What a nanobody needs to hold a flavin-oxidase-family protein

Which residue gives this site its character? It is an arginine at the end of a target helix, touched by several binder residues at once, with glutamines, serines and histidines around it. The target is a pyridoxamine 5'-phosphate oxidase family protein from Intrasporangiaceae, and the binder is a nanobody. Structures and rankings here all come from a prediction model, not from experiments, and real binding may differ.

Target sequence: MTRGDGVVSKIGREESWQLLRSTSFGRIGYRLRGRTRITPVNYVVDGSRIVFRTAEGSKFFALKIEDDVALQTDHYDEDHAWSVLVHGIAREITDEPGTADVVARLRPWVPTRKDHVFAIDVDKVRGRRFVLDRSPDWAI

Starting nanobody: QVQLVESGGGLVQPRGSLRLSCAASGFTSSIYLVSWYRQAPGKEREMVSTIQAKGGITNYSDSVKGRFTISRDNAKNTVYLHMNSLKPEDTAVYYCNALTVLSSPWGQGTQVTVSS

The predicted pose of the binder on its target:
Amino acid sequence: MTRGDGVVSKIGREESWQLLRSTSFGRIGYRLRGRTRITPVNYVVDGSRIVFRTAEGSKFFALKIEDDVALQTDHYDEDHAWSVLVHGIAREITDEPGTADVVARLRPWVPTRKDHVFAIDVDKVRGRRFVLDRSPDWAI
Amino acid sequence: QVQLVESGGGLVQPRGSLRLSCAASGFTSSIYLVSWYRQAPGKEREMVSTIQAKGGITNYSDSVKGRFTISRDNAKNTVYLHMNSLKPEDTAVYYCNALTVLSSPWGQGTQVTVSS
């Protein structure tokens, strides 16, 4: 069996940030009662920080207690994929000046609940690119 | 692959305006993000503005917020940078960049000169 391995290469810091800017959907990793949780999030990049909205609930209260978070986003198609992982510190910015302008850039939100706005002050950004093996056999 | 062609650069007086165009051709459906960068003589290339190819979210560097506007015309596969209230500090070669899964091609650049 002939096997082509996927090629994994590192993405530089600037390109990793551009990949973060290219999409609005990812996953946030956080701690709740000693367990690691991962939940979907819609976000926007604002300068060197990442802003998202969350409803009042267990995630909101968890972030107020333990602010060390990770955020991950990715994309793939038949031939290629990329993934960007962010580590940083989440802090609430709901009532800070200028927050409304940032939030307006998020995907539309139905305001049926009390929402809180957080910013991730980013410590580390790690990007990777994958070349997925394509079968070029006689598919004619 | 994706090819990018910038146009619209030129000489302009301070507080003047200019519109740059970045026309994309080739496999344009693979583009996730289109960006404007600039490079002044002796300086590193820096990001000016970005626009999502599909989501429409824009970003601006602090040095251009409120003065520059990025927009997109999907029918023409073209991204625009509207530059207002131009300053001598805006003098640079402006480059368009497209971000795709495989690569991040650049245009050839267009010169903007704001007289002092």

How are residues numbered? They are counted sequentially along each chain, not by an antibody scheme. The arginine is target Arg21. The nanobody's first loop (CDR1) lies over it and nearby His75, its second (CDR2) reaches Arg21 to Ser24 and Arg105, and its third (CDR3) spans Glu15 to Leu19, His80 and Arg129. The starting design is the first running best.

1. What does glutamate in place of Gln52, in CDR2, do? The variant ranks far lower, and the running best stays. Gln52 hydrogen-bonds to the backbone of target Arg21 and Thr23 and to Ser24, and packs against Ser22. The model cannot place Glu52 reliably. A negative charge probably suits this hydrogen-bonding spot less well than a neutral amide.

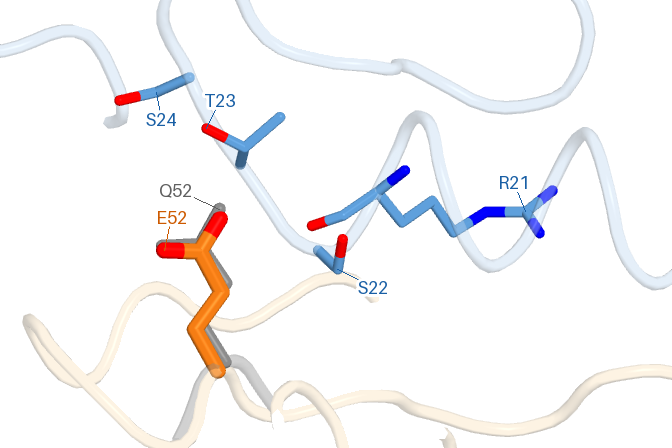
Glutamate in place of Gln52 (old side chain gray, new one orange, target blue), with target Arg21, Ser22, Thr23 and Ser24. These views use one predicted model apiece and draw its polar contacts as dashes; the text follows the consensus of the predictions, so the two can differ.

2. Can CDR3 carry glutamate in place of Leu102? This variant is predicted to bind far more weakly, so the running best is kept. Leu102 rests against target His80, a mainly nonpolar contact. The position of Glu102 is uncertain, but a charge is likely a poor replacement for a greasy side chain here.

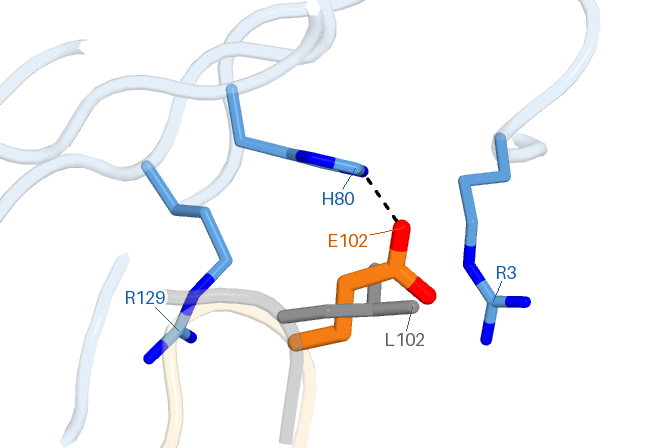
Glutamate in place of Leu102, with target Arg3, His80 and Arg129.

3. What follows from glycine in place of Tyr32, in CDR1, together with lysine in place of Thr100, in CDR3? Predicted binding is reduced, and neither substitution is carried forward. Tyr32 hydrogen-bonds to and packs on target His75, while Thr100 makes only marginal contact with Arg129. Neither new residue is placed with confidence. Glycine has no side chain to cover His75, which may contribute, but the two effects are not separated.

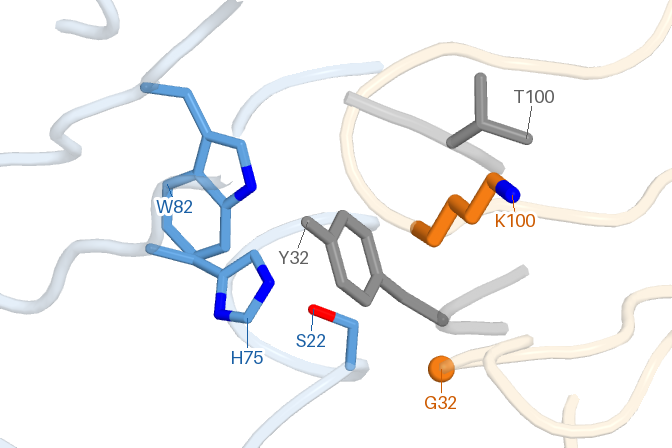
Glycine in place of Tyr32 and lysine in place of Thr100, with target Ser22, His75 and Trp82.

4. How does a triple variant fare, with asparagine in place of Leu33 (CDR1), tryptophan in place of Leu99 and valine in place of Thr100 (both CDR3)? It ranks far lower, and the running best stands. Leu33 packs on target Gln18, Arg21 and Ser22, and Leu99 on Glu15, Gln18 and Leu19; Thr100 only grazes Arg129. No replacement has a dependable pose. A polar residue at 33 and a much larger one at 99 may both disturb the packing, though the blame cannot be divided.

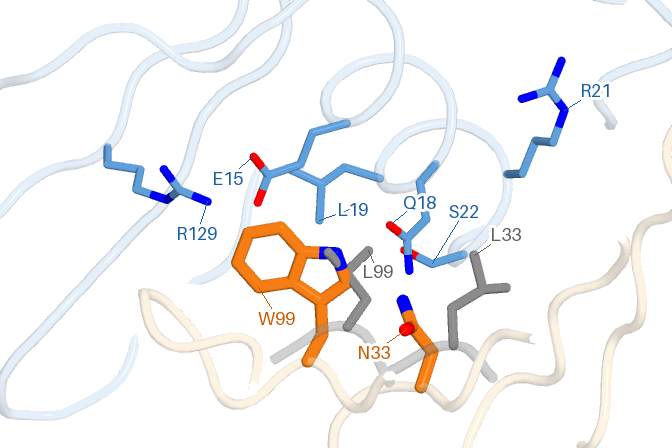
Asparagine in place of Leu33 and tryptophan in place of Leu99, with target Glu15, Gln18, Leu19, Arg21, Ser22 and Arg129.

5. Does the opposite charge do better, with arginine in place of Leu102? It is a poorer predicted binder than the running best, which remains. Leu102's packing on target His80 is again what is at stake, and Arg102 cannot be placed reliably. Since the negative glutamate also ranked lower here, charge of either sign seems unwelcome.

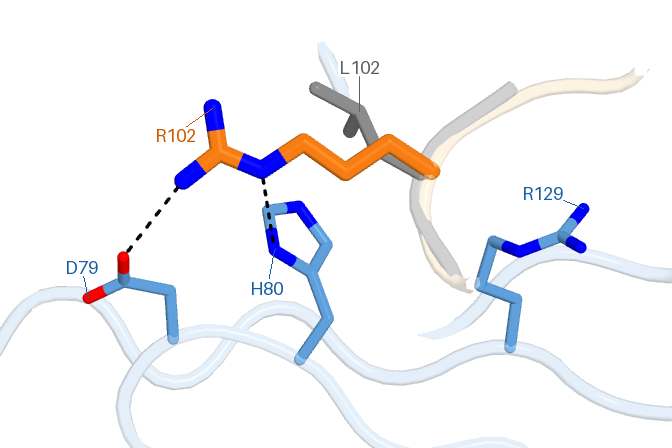
Arginine in place of Leu102, with target Asp79, His80 and Arg129.

6. What do arginine in place of Tyr32 (CDR1), valine in place of Ile57 and histidine in place of Asn59 (both CDR2) do together? The variant ranks higher and becomes the running best, carrying all three substitutions. Arg32 still packs on target His75 but loses the tyrosine's hydrogen bond. Val57 keeps the slight contacts of Ile57. His59 gives up a hydrogen bond to Arg105, stays against Arg21 and adds packing on Val45, while the binder's Met47 lets go of Arg21. The larger, aromatic His59 may help through that packing, but no single substitution can be credited.

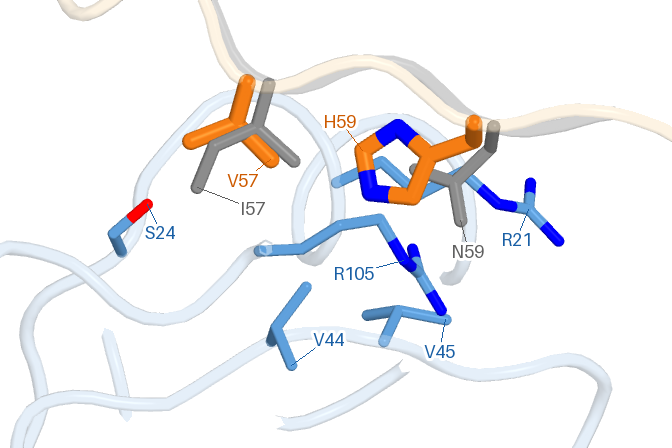
Valine in place of Ile57 and histidine in place of Asn59, with target Arg21, Ser24, Val44, Val45 and Arg105.

7. What if threonine stands in place of Ser35 (CDR1) and valine in place of Gln52 (CDR2)? Predicted binding is far weaker, and the running best is unchanged. Ser35 hydrogen-bonds to target Gln18; Gln52 bonds to Ser24 and to the backbone of Arg21 and Thr23. Neither new side chain is confidently located. Valine cannot form side-chain hydrogen bonds, a likely cost, although the threonine may also matter.

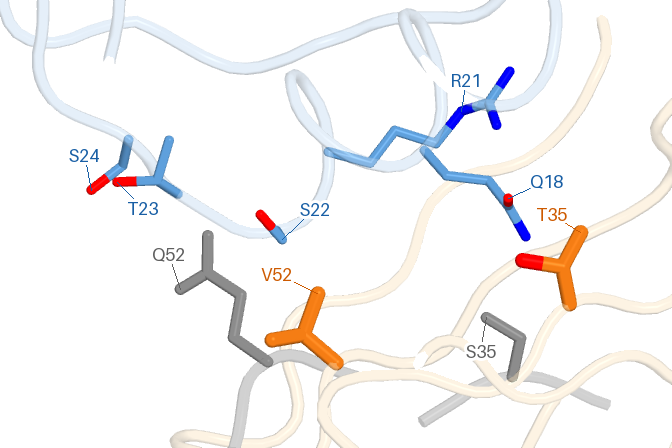
Threonine in place of Ser35 and valine in place of Gln52, with target Gln18, Arg21, Ser22, Thr23 and Ser24.

8. What does methionine in place of Val101, in CDR3, bring? The variant is predicted to bind more tightly and becomes the running best. In the previous design, Val101 holds target Arg129 only through its own backbone. Met101 keeps that hydrogen bond and packs on His75, Tyr76, Asp77, His80, Ala81 and Trp82. Its longer nonpolar side chain probably fills space that valine leaves open.

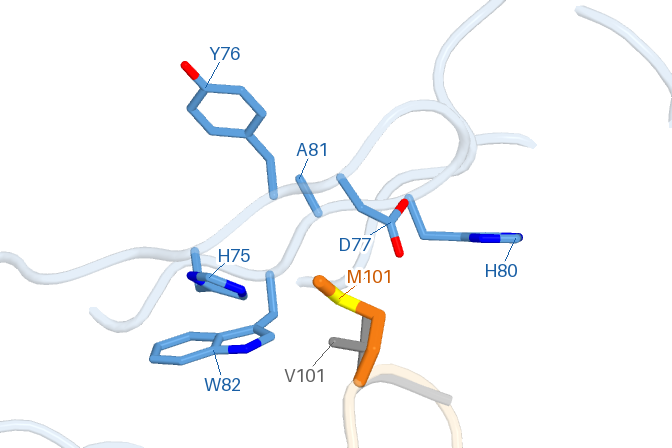
Methionine in place of Val101, with target His75, Tyr76, Asp77, His80, Ala81 and Trp82.

9. Can the site take phenylalanine in place of Leu33 (CDR1), serine in place of Thr50 (CDR2) and tyrosine in place of Leu99 (CDR3)? The variant ranks far lower and is set aside. Leu33 packs on target Gln18, Arg21 and Ser22, Leu99 on Gln18 and Leu19, and Thr50 only brushes Gln18 and Arg21. None of the new residues has a trustworthy pose. Two bulkier aromatic rings may crowd the helix, but the substitutions are not tested apart.

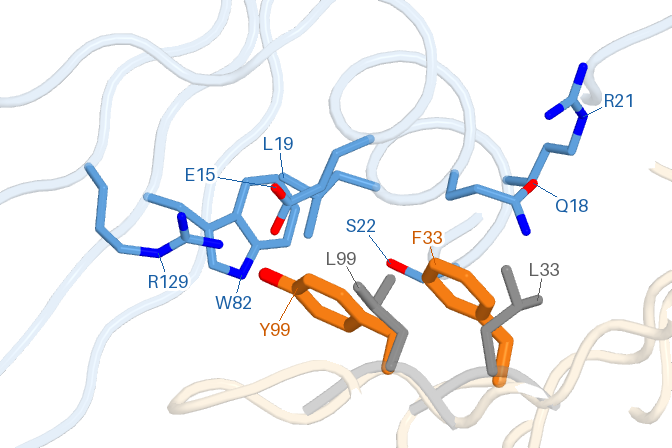
Phenylalanine in place of Leu33 and tyrosine in place of Leu99, laid onto the earlier design's pose, with target Glu15, Gln18, Leu19, Arg21, Ser22, Trp82 and Arg129.

10. What happens with glycine in place of Leu33 and nothing else changed? Predicted binding is far weaker, and the running best stays. Here the effect belongs to position 33 alone. Glycine lacks the side chain that packs on target Gln18, Arg21 and Ser22, and losing that nonpolar cover is the probable cause, even though the variant's own pose is unclear.

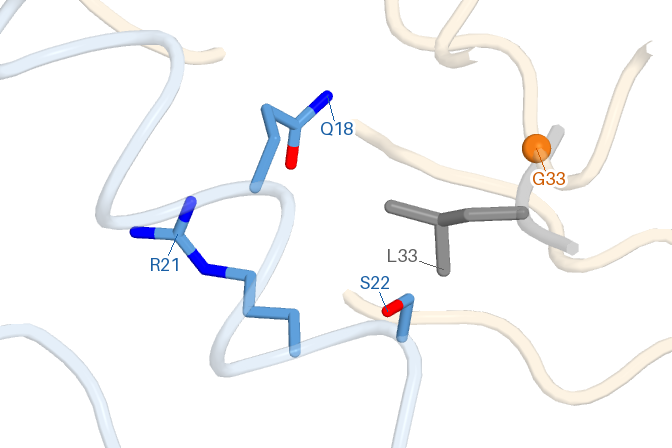
Glycine in place of Leu33, with target Gln18, Arg21 and Ser22.

11. How do glutamine in place of Ser35 (CDR1) and serine in place of Leu99 (CDR3) perform? The pair ranks far lower, so neither is kept. Ser35 hydrogen-bonds to target Gln18, and Leu99 packs on Gln18 and Leu19. The model settles on no firm position for either replacement. Glutamine is larger and serine lacks leucine's greasy surface; either could be the problem.

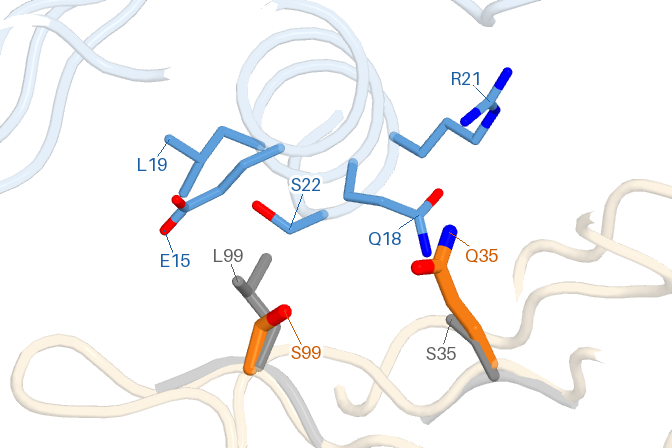
Glutamine in place of Ser35 and serine in place of Leu99, laid onto the earlier design's pose, with target Glu15, Gln18, Leu19, Arg21 and Ser22.

12. Is all of Leu102 needed, or will alanine in its place do? Predicted binding is essentially unchanged, and the running best keeps its leucine. Ala102 still packs on target His80. A small nonpolar residue seems enough, in keeping with the poor showing of both charged residues here.

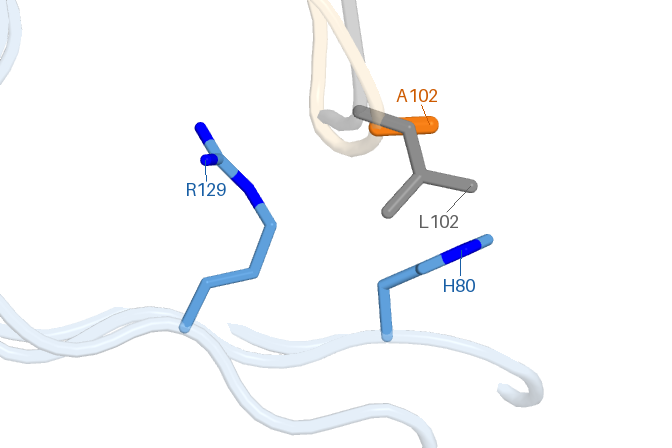
Alanine in place of Leu102, with target His80 and Arg129.

13. What does tryptophan in place of Arg32, in CDR1, do? It is a far poorer predicted binder, and Arg32 stays. Arg32 packs on target His75, but Trp32 has no reliable pose. The starting tyrosine was also aromatic, so tryptophan's greater bulk is a likelier fault than its ring character.

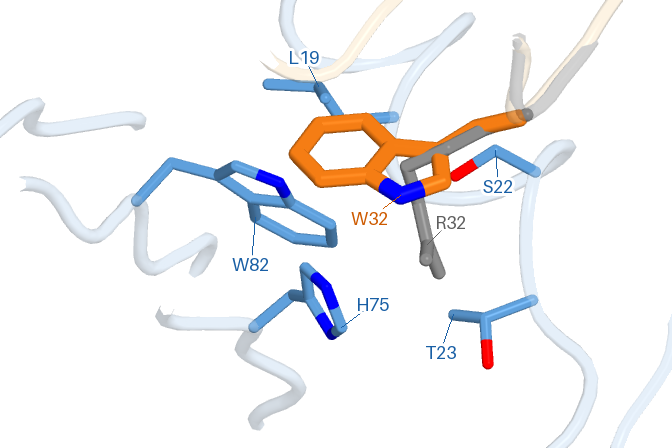
Tryptophan in place of Arg32, laid onto the earlier design's pose, with target Leu19, Ser22, Thr23, His75 and Trp82.

14. Does tryptophan in place of Arg32 fare differently alongside asparagine in place of His59 (CDR2) and valine in place of Leu99 (CDR3)? The variant still ranks far lower, and the running best holds. Trp32 now packs on target His75, and Asn59 trades packing on Arg21 and Val45 for a hydrogen bond to Arg105. Val99 keeps Leu19 but loses Gln18, while the binder's Tyr37 packs on Gln18 and its Ser104 bonds to Glu15. These contacts do not explain so large a drop.

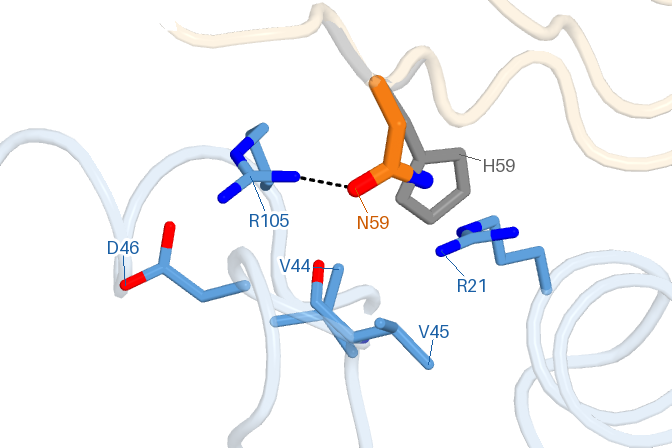
Asparagine in place of His59, with target Arg21, Val44, Val45, Asp46 and Arg105.

15. What do valine in place of Leu99 and proline in place of Ser103, both in CDR3, do as a pair? The variant ranks higher and becomes the running best. Val99 keeps packing on target Gln18 but gives up Leu19. Ser103 has no steady contact, whereas Pro103 packs on Arg129. That added nonpolar contact may help, though the pair shares the credit.

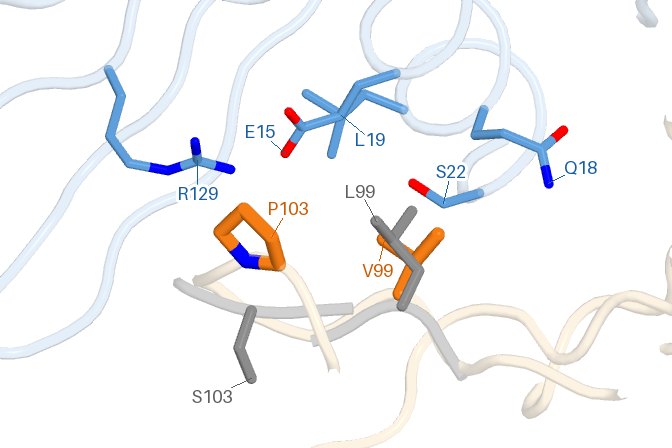
Valine in place of Leu99 and proline in place of Ser103, with target Glu15, Gln18, Leu19, Ser22 and Arg129.

16. Can asparagine in place of Met101 make up in hydrogen bonds what it lacks in size? The variant is predicted to bind more weakly, and Met101 stays. Asn101 bonds to target Asp77 and Trp82, still packs on Trp82 and keeps the backbone bond to Arg129. It loses the packing on His75, Tyr76, His80 and Ala81, which the new bonds apparently do not repay.

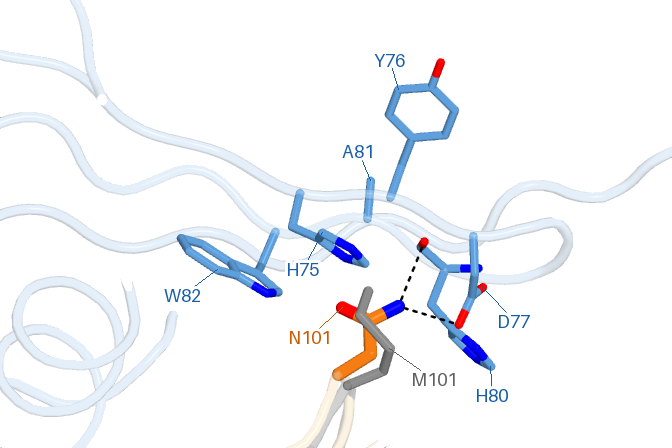
Asparagine in place of Met101, with target His75, Tyr76, Asp77, His80, Ala81 and Trp82.

17. What comes of tyrosine in place of Thr50 (CDR2) with tryptophan in place of Pro103 (CDR3)? Predicted binding is far weaker, and both are dropped. Tyr50 packs on target Arg21, as the binder's Met47 now does, but His59 loses Arg21 and Val45. Trp103 merely skims Glu15 and Arg129, where Pro103 packed on Arg129. The larger side chains may displace better-fitting neighbors, though their effects cannot be separated.

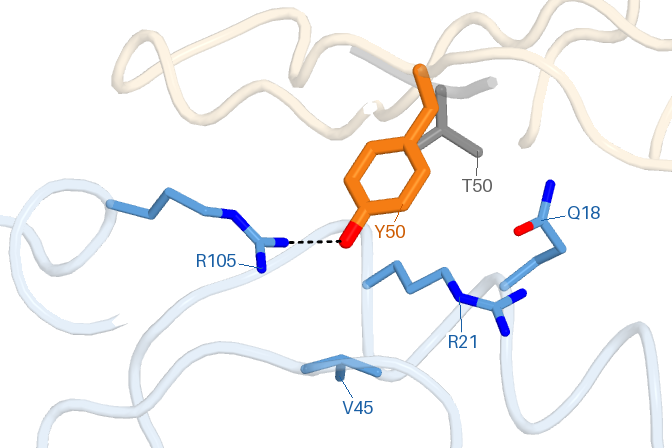
Tyrosine in place of Thr50, with target Gln18, Arg21, Val45 and Arg105.

Which design is the overall best? It is the one from variant 15, with Arg32, Val57, His59, Val99, Met101 and Pro103, and it is predicted to bind far more tightly than the starting design.

Final nanobody: QVQLVESGGGLVQPRGSLRLSCAASGFTSSIRLVSWYRQAPGKEREMVSTIQAKGGVTHYSDSVKGRFTISRDNAKNTVYLHMNSLKPEDTAVYYCNAVTMLPSPWGQGTQVTVSS

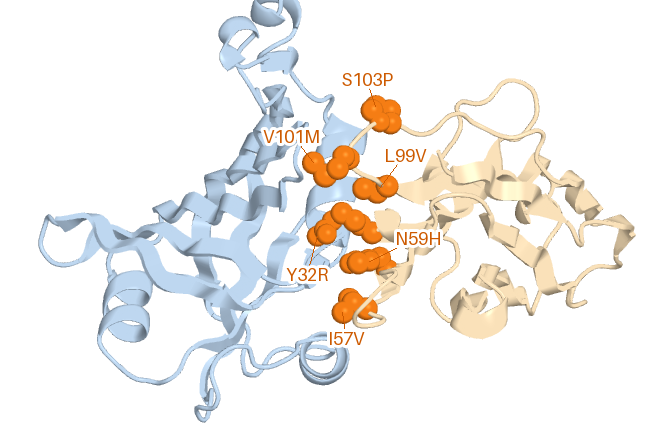
The whole final complex, target pale blue and nanobody pale orange, with the side chains that differ from the start as orange spheres.

What, then, does this target want from a binder? The predictions favor a nonpolar, mid-sized residue at 33 against Gln18, Arg21 and Ser22: leucine serves, and removing its side chain alone is very costly. They favor a neutral, hydrogen-bonding glutamine at 52, where glutamate alone fails badly. At 101 they favor a long nonpolar side chain over the His75 to Trp82 stretch, with methionine ahead of both valine and asparagine. Position 102 needs only something small and nonpolar against His80, and charge is best avoided.

Where is the advice less certain? Arginine at 32 is favored over tryptophan, but its gain over tyrosine came in company. Histidine at 59, valine at 99 and proline at 103 also rose only in combinations. Ser35 and Thr50 are safest left alone, since every variant that changed them ranked far lower, always with other substitutions present.